Interviewer: The target is 5-hydroxyisourate hydrolase, an enzyme of uric acid breakdown.

Its sequence is: MSLSTHVLDAAKGLPAAGVAVRLDRRGEDGAWTTLAEASTDADGRIKEWGVLPQEGVHRLTFGTEGLSEFYPEVAVAFTIGDPGRHYHVPLLISPFAYSTYRGS

The starting binder is a nanobody: QVQLQESGGGLVQPGGSLRLSCAASGFTSRILLMYWVRQAPEKGLEWVSTIIIANGITYYKDSVKGRFTVSRDNAKNTLYLQMNSLKPEDAAQYYCATWAIDDGELYEYRGQGTQVTVSS

Where is the site?

Designer: It spans target strands bearing H6, G13, R45, H88 and L92, and loops bearing A10, A11 and Y101. Numbering runs sequentially along each chain, with no antibody scheme. None of these binders has been made or tested, so all structures and binding effects are predictions.

Interviewer: The first candidate is G104D, in CDR3. What happens?

Designer: The glycine only grazes target H88, Y101 and G103. The substitution is predicted to be damaging. Aspartate brushes target H88, G103 and S104, perhaps costing backbone freedom without adding a firm contact. The starting sequence remains the working design.

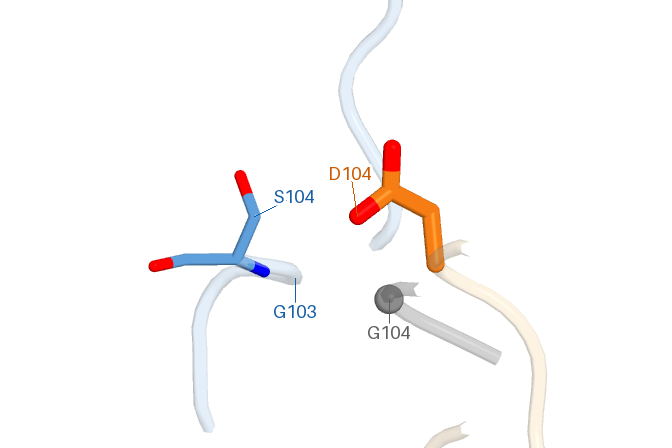
Binder G104D is shown with the old residue in gray, the new in orange, and target G103 and S104 in blue. Only one of the repeated predictions is pictured each time, with dashes for its possible hydrogen bonds; the discussion ignores those that don't recur across predictions.

Interviewer: What about Y59F+W99I+G104W?

Designer: Besides that glycine, this changes Y59 in CDR2, which lies against target A11, S94 and P95 and hydrogen-bonds to S94. In CDR3, W99 covers target H6, L8, G13 and P15 and bonds to the G13 backbone. The combination is predicted to be severely damaging, and no reliable complex emerges. Losing both hydrogen bonds may contribute, but the blame cannot be divided.

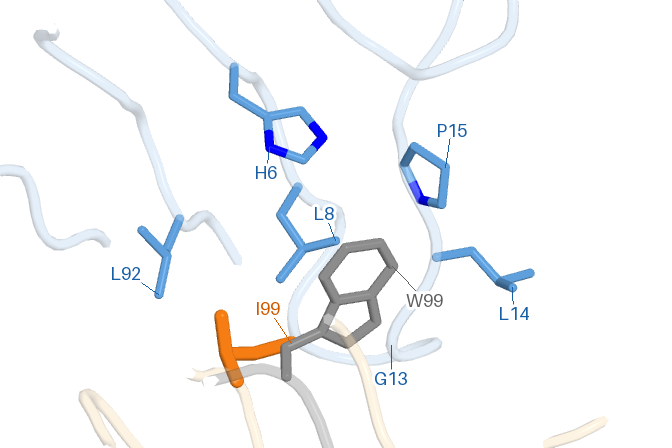
Binder W99I appears with target H6, L8, G13 and P15.

Interviewer: And Y59H alone?

Designer: Replacing the tyrosine over target A11, S94 and P95 is predicted to be very damaging. The nanobody cannot be placed confidently. The smaller histidine probably cannot reproduce tyrosine's packing and its reach to S94.

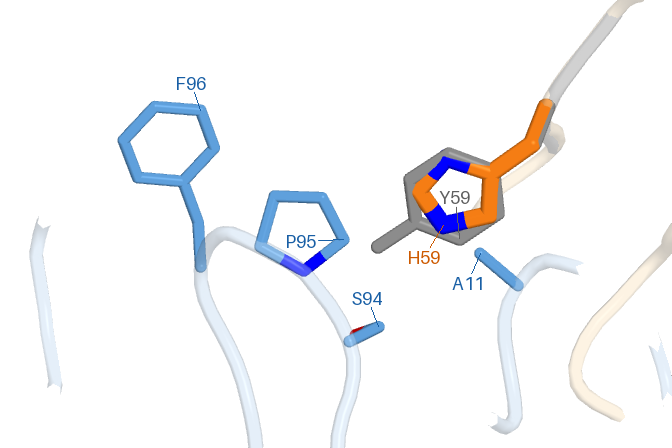
Binder Y59H is laid onto the earlier pose, beside target A11, S94, P95 and F96.

Interviewer: How does G104T+E105N+L106Q fare?

Designer: Next to the glycine in CDR3, E105 forms a salt bridge with target R45 and leans on H88. Binder L106 contacts target H6, L92 and Y101, and its backbone bonds to R45. Changing all three is predicted to be highly damaging. The binding mode becomes uncertain, possibly because charge pairing and nonpolar packing go together.

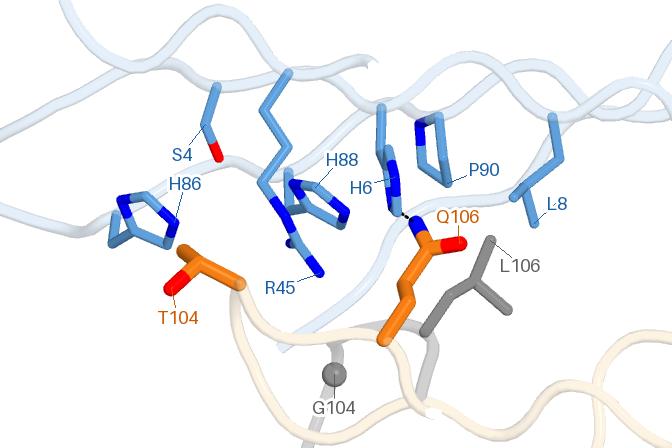
Binder L106Q and G104T are drawn with target H6, L8, R45 and H88.

Interviewer: What does L32M do?

Designer: This CDR1 leucine rests on target L92. Methionine is predicted to be advantageous and enters the working design. It touches the same residue, so the contacts do not explain the gain.

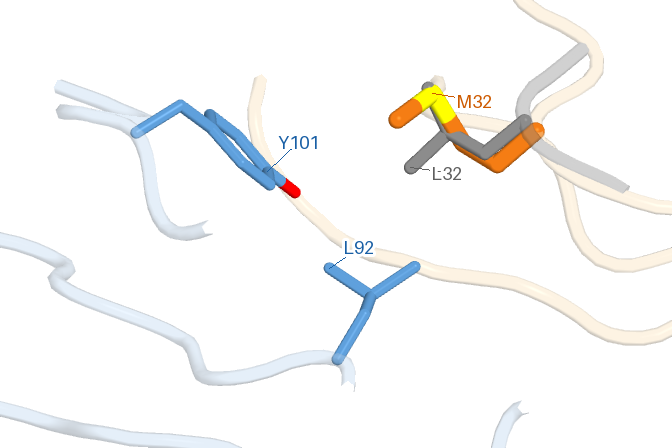
Binder L32M is shown near target L92 and Y101.

Interviewer: And next door, L33G?

Designer: The leucine sits against target A10, and removing its side chain is predicted to be severely damaging. No dependable pose remains. Glycine likely leaves a nonpolar gap and may loosen CDR1.

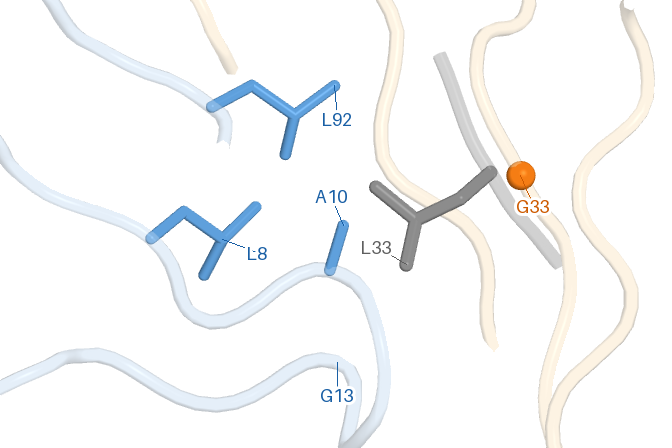
Binder L33G appears with target L8, A10, G13 and L92.

Interviewer: What about L106E+Y107E+E108N, in CDR3?

Designer: In the working design, L106 touches target L92 and bonds through its backbone to R45. Binder Y107 has no lasting contact, and E108 grazes target G13. This candidate is predicted to be advantageous, and all three substitutions carry forward.

E106 keeps the backbone bond, hydrogen-bonds to target H6, H88 and Y101, and fits against H6, L8, P90 and Y101. Binder G104 gains a backbone-to-backbone bond with target S104, while E107 and N108 make no steady contact. A carboxylate plausibly suits this cluster of hydrogen-bond donors, though this candidate does not isolate it.

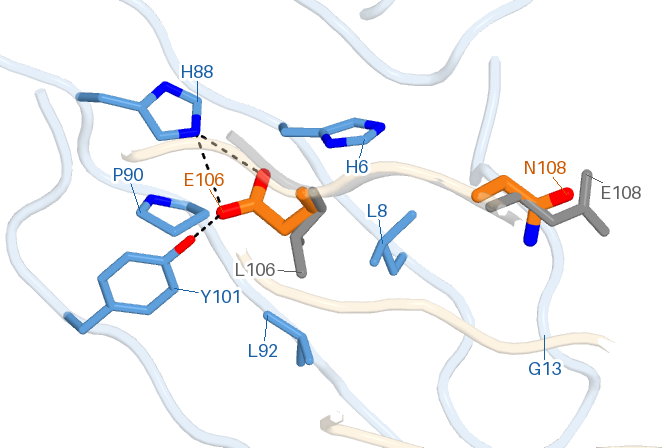
Binder L106E and E108N are shown with target H6, G13, H88 and Y101.

Interviewer: How about M32L, restoring the leucine?

Designer: Methionine now touches target L92 and Y101. The reversal is predicted to be advantageous, so the working design takes leucine back. It contacts only L92. The preference here may depend on the altered CDR3, which also engages target Y101, but the contacts leave that unsettled.

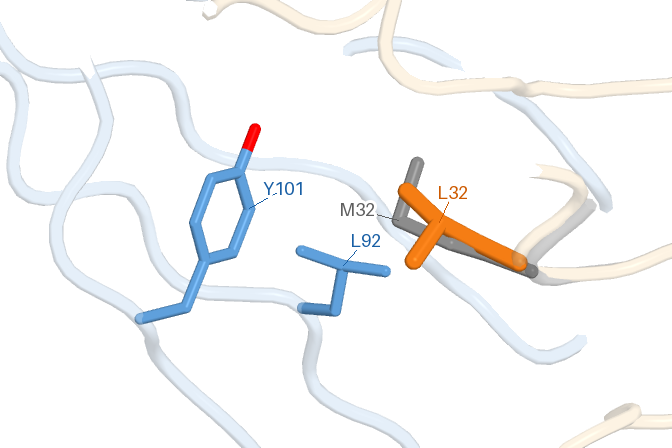
Binder M32L is drawn beside target L92 and Y101.

Interviewer: What comes of Y59M+I101Y+E106I?

Designer: Binder Y59 bonds to target S94, binder I101 in CDR3 rests on target Y101, and E106 bonds into the polar cluster. Together the substitutions are predicted to be very damaging, with no trustworthy complex. Methionine and isoleucine cannot supply those side-chain hydrogen bonds, which may be part of the cause.

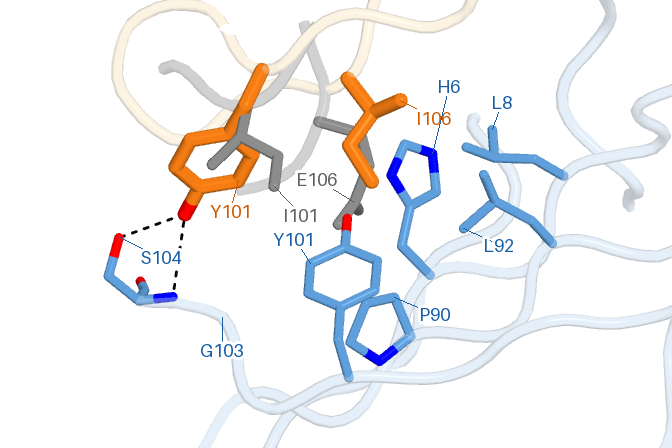
Binder E106I and I101Y appear with target H6, L8, P90 and Y101.

Interviewer: And T28I?

Designer: This CDR1 threonine has no stable contact with the target. Isoleucine is predicted to be tolerated, leaving binding about unchanged. It makes no steady contact either, presumably lying outside the interface. The working design keeps threonine.

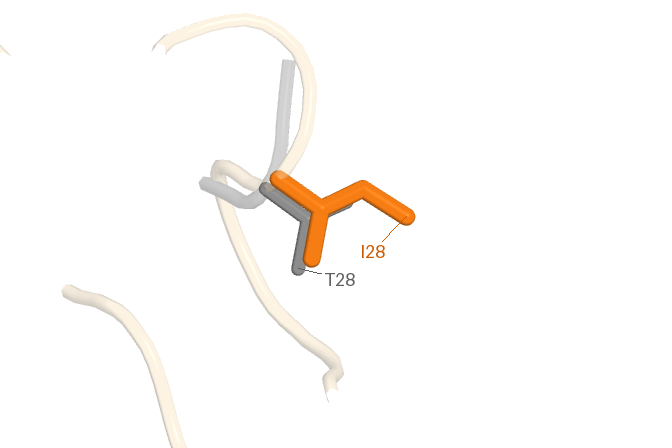
Binder T28I is shown with no target residue near enough to draw.

Interviewer: What about E106L by itself?

Designer: Glutamate bonds to target H6, H88 and Y101. Going back to leucine is predicted to be severely damaging. It still packs against target H6, L92 and Y101, but the hydrogen bonds vanish, as does the one from binder G104 to target S104. Filling this space is apparently not enough.

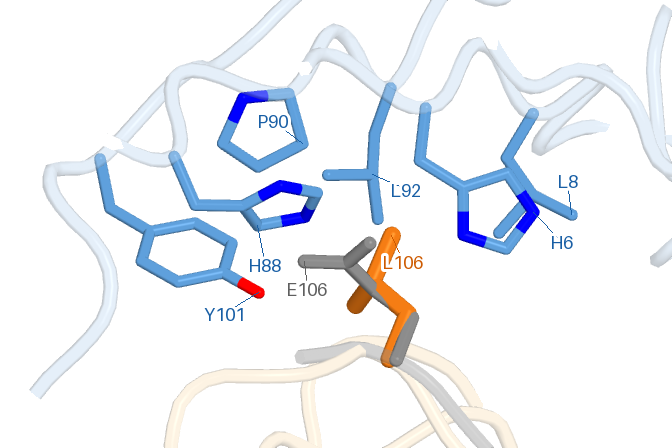
Binder E106L is drawn among target H6, H88, L92 and Y101.

Interviewer: How does G104Y do?

Designer: The glycine's backbone bonds to that of target S104. Tyrosine is predicted to be damaging. It lies against target G103 and S104, but the bond is lost, and the added packing seems not to compensate.

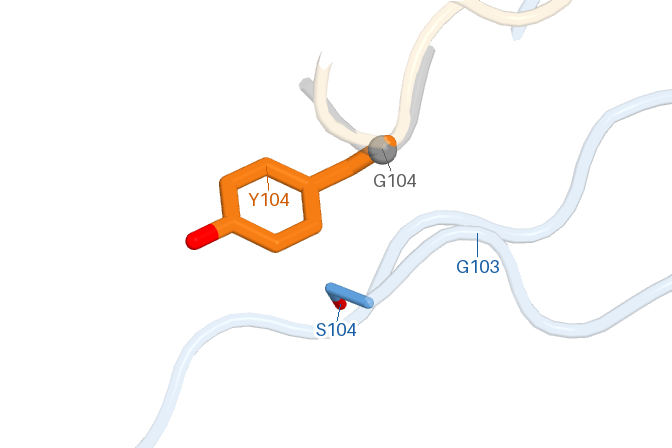
Binder G104Y appears beside target G103 and S104.

Interviewer: And G104D, on the present working design?

Designer: This time the glycine starts with its bond to target S104. Aspartate is again predicted to be damaging, trading that bond for packing on target G103 and S104. Since it also hurts where the bond is absent to begin with, the loop may need a shape that glycine adopts most easily.

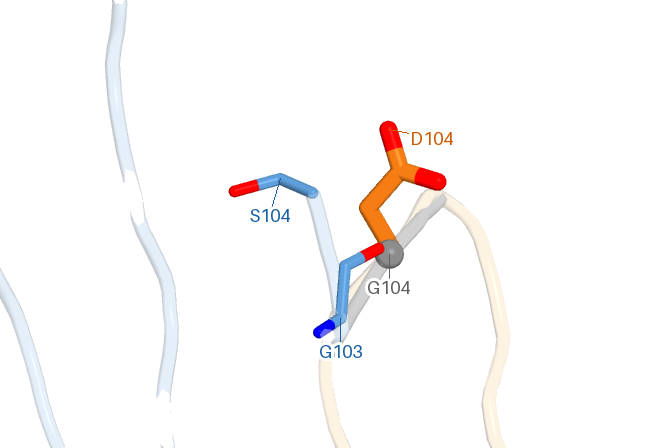
Binder G104D is shown next to target G103 and S104.

Interviewer: What does E105K do?

Designer: The glutamate pairs with target R45 and rests on H88. Reversing the charge is predicted to be damaging. Lysine loses both contacts and only skims target Y101 and S104, probably repelled by the arginine.

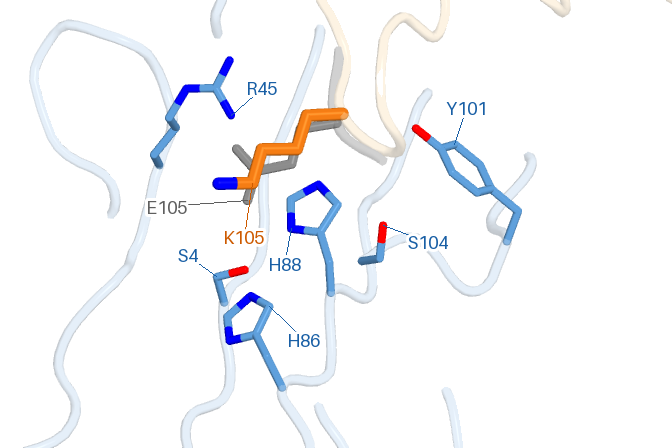
Binder E105K is drawn with target R45, H88, Y101 and S104.

Interviewer: What about Y59G+I101T+E107D?

Designer: Binder Y59 covers target A11, S94 and P95, I101 meets target Y101, and E107 just brushes target R45. The set is predicted to be highly damaging and yields no convincing pose. Losing the tyrosine ring is a plausible cause, given Y59H, though the other substitutions may contribute.

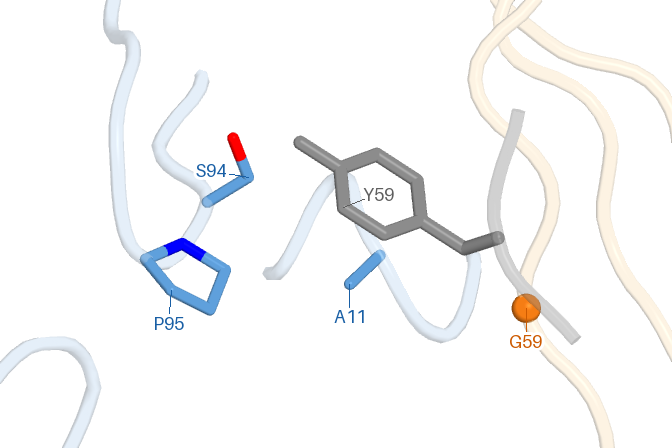
Binder Y59G appears with target A11, S94 and P95.

Interviewer: And E106Q?

Designer: Here the glutamate bonding to target H6, H88 and Y101 becomes an amide. That is predicted to be severely damaging. Glutamine retains the packing and the bonds to H6 and R45, but loses those to H88 and Y101. Binder L32 also loses target L92, and G104 its bond to target S104. With shape so similar, the charge and two acceptor oxygens are probably what count.

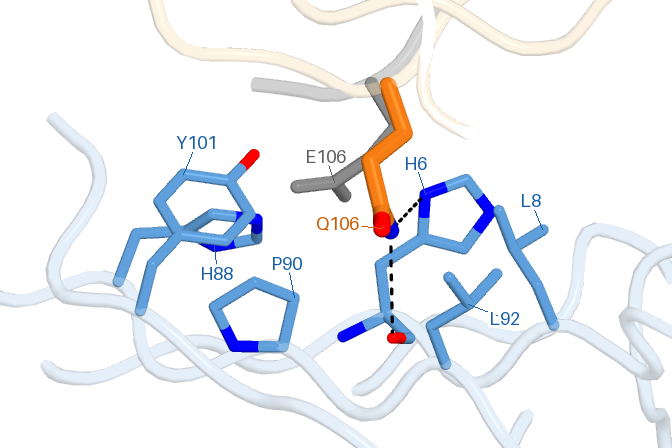
Binder E106Q is shown among target H6, H88, P90 and Y101.

Interviewer: How does I52L+E106L+E107Y fare?

Designer: I52 in CDR2 touches target A10, E106 holds the polar cluster, and E107 grazes target R45. This candidate is predicted to be very damaging, and its placement is unresolved. E106L alone carries a large penalty, so little can be inferred about the other two.

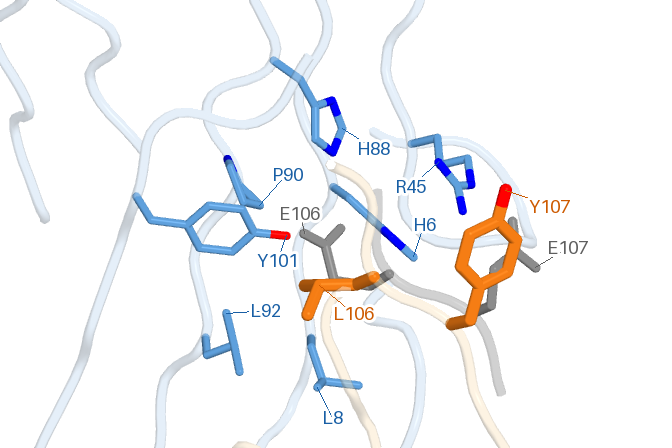
Binder E106L and E107Y are drawn with target H6, R45, H88 and Y101.

Interviewer: What about L32V?

Designer: Leucine contacts target L92. Valine is predicted to be damaging, although it touches both L92 and target Y101. Its shorter, branched shape may fit less well, but the contacts alone do not account for the loss.

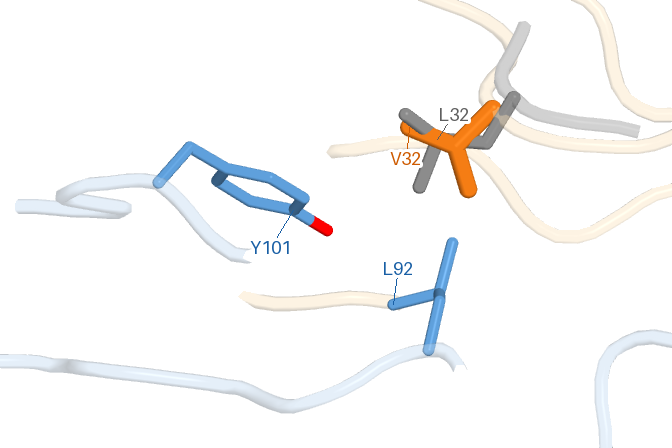
Binder L32V appears near target L92 and Y101.

Interviewer: And Y35F?

Designer: This CDR1 tyrosine lies on target G13 and hydrogen-bonds to its backbone. Dropping the hydroxyl is predicted to be tolerated, with essentially no change. Phenylalanine keeps the packing, suggesting the bond adds little. Tyrosine stays in the working design.

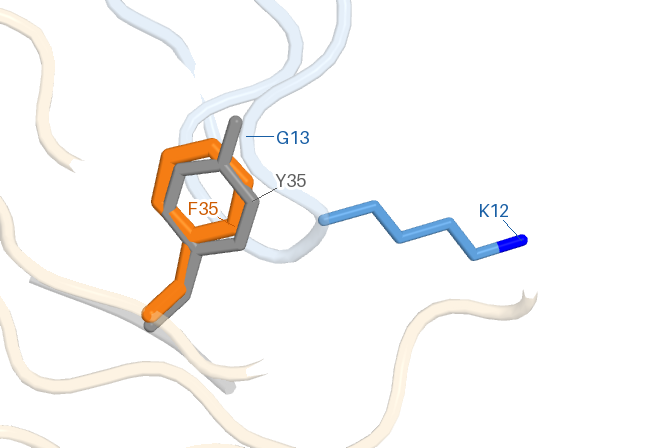
Binder Y35F is shown beside target K12 and G13.

Interviewer: Which design is best overall?

Designer: The starting nanobody with L106E+Y107E+E108N, which is predicted to be strongly advantageous over the start and has a confidently modelled interface.

Its sequence is: QVQLQESGGGLVQPGGSLRLSCAASGFTSRILLMYWVRQAPEKGLEWVSTIIIANGITYYKDSVKGRFTVSRDNAKNTLYLQMNSLKPEDAAQYYCATWAIDDGEEENYRGQGTQVTVSS

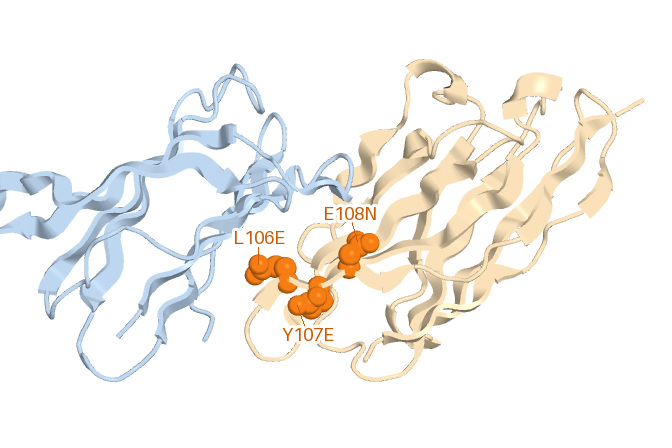
The whole final complex has the target in pale blue, the binder in pale orange, and side chains differing from the start as orange spheres.

Interviewer: So what does this target want from a binder?

Designer: In CDR3, the predictions favor glutamate at 106 for target H6, H88 and Y101, an acid at 105 for target R45, and glycine at 104. Elsewhere they favor tyrosine at 59 over target S94 and P95, leucine at 33 against target A10 and, with this CDR3, leucine at 32 against target L92. Binder W47, T50, I52, W99 and I101 also line the modelled interface, though none is varied alone. Position 35 accepts phenylalanine, and 28 accepts isoleucine.

The predictions argue against leucine or even glutamine at 106, a positive charge at 105, a side chain at 104, and smaller residues at 32, 33 or 59.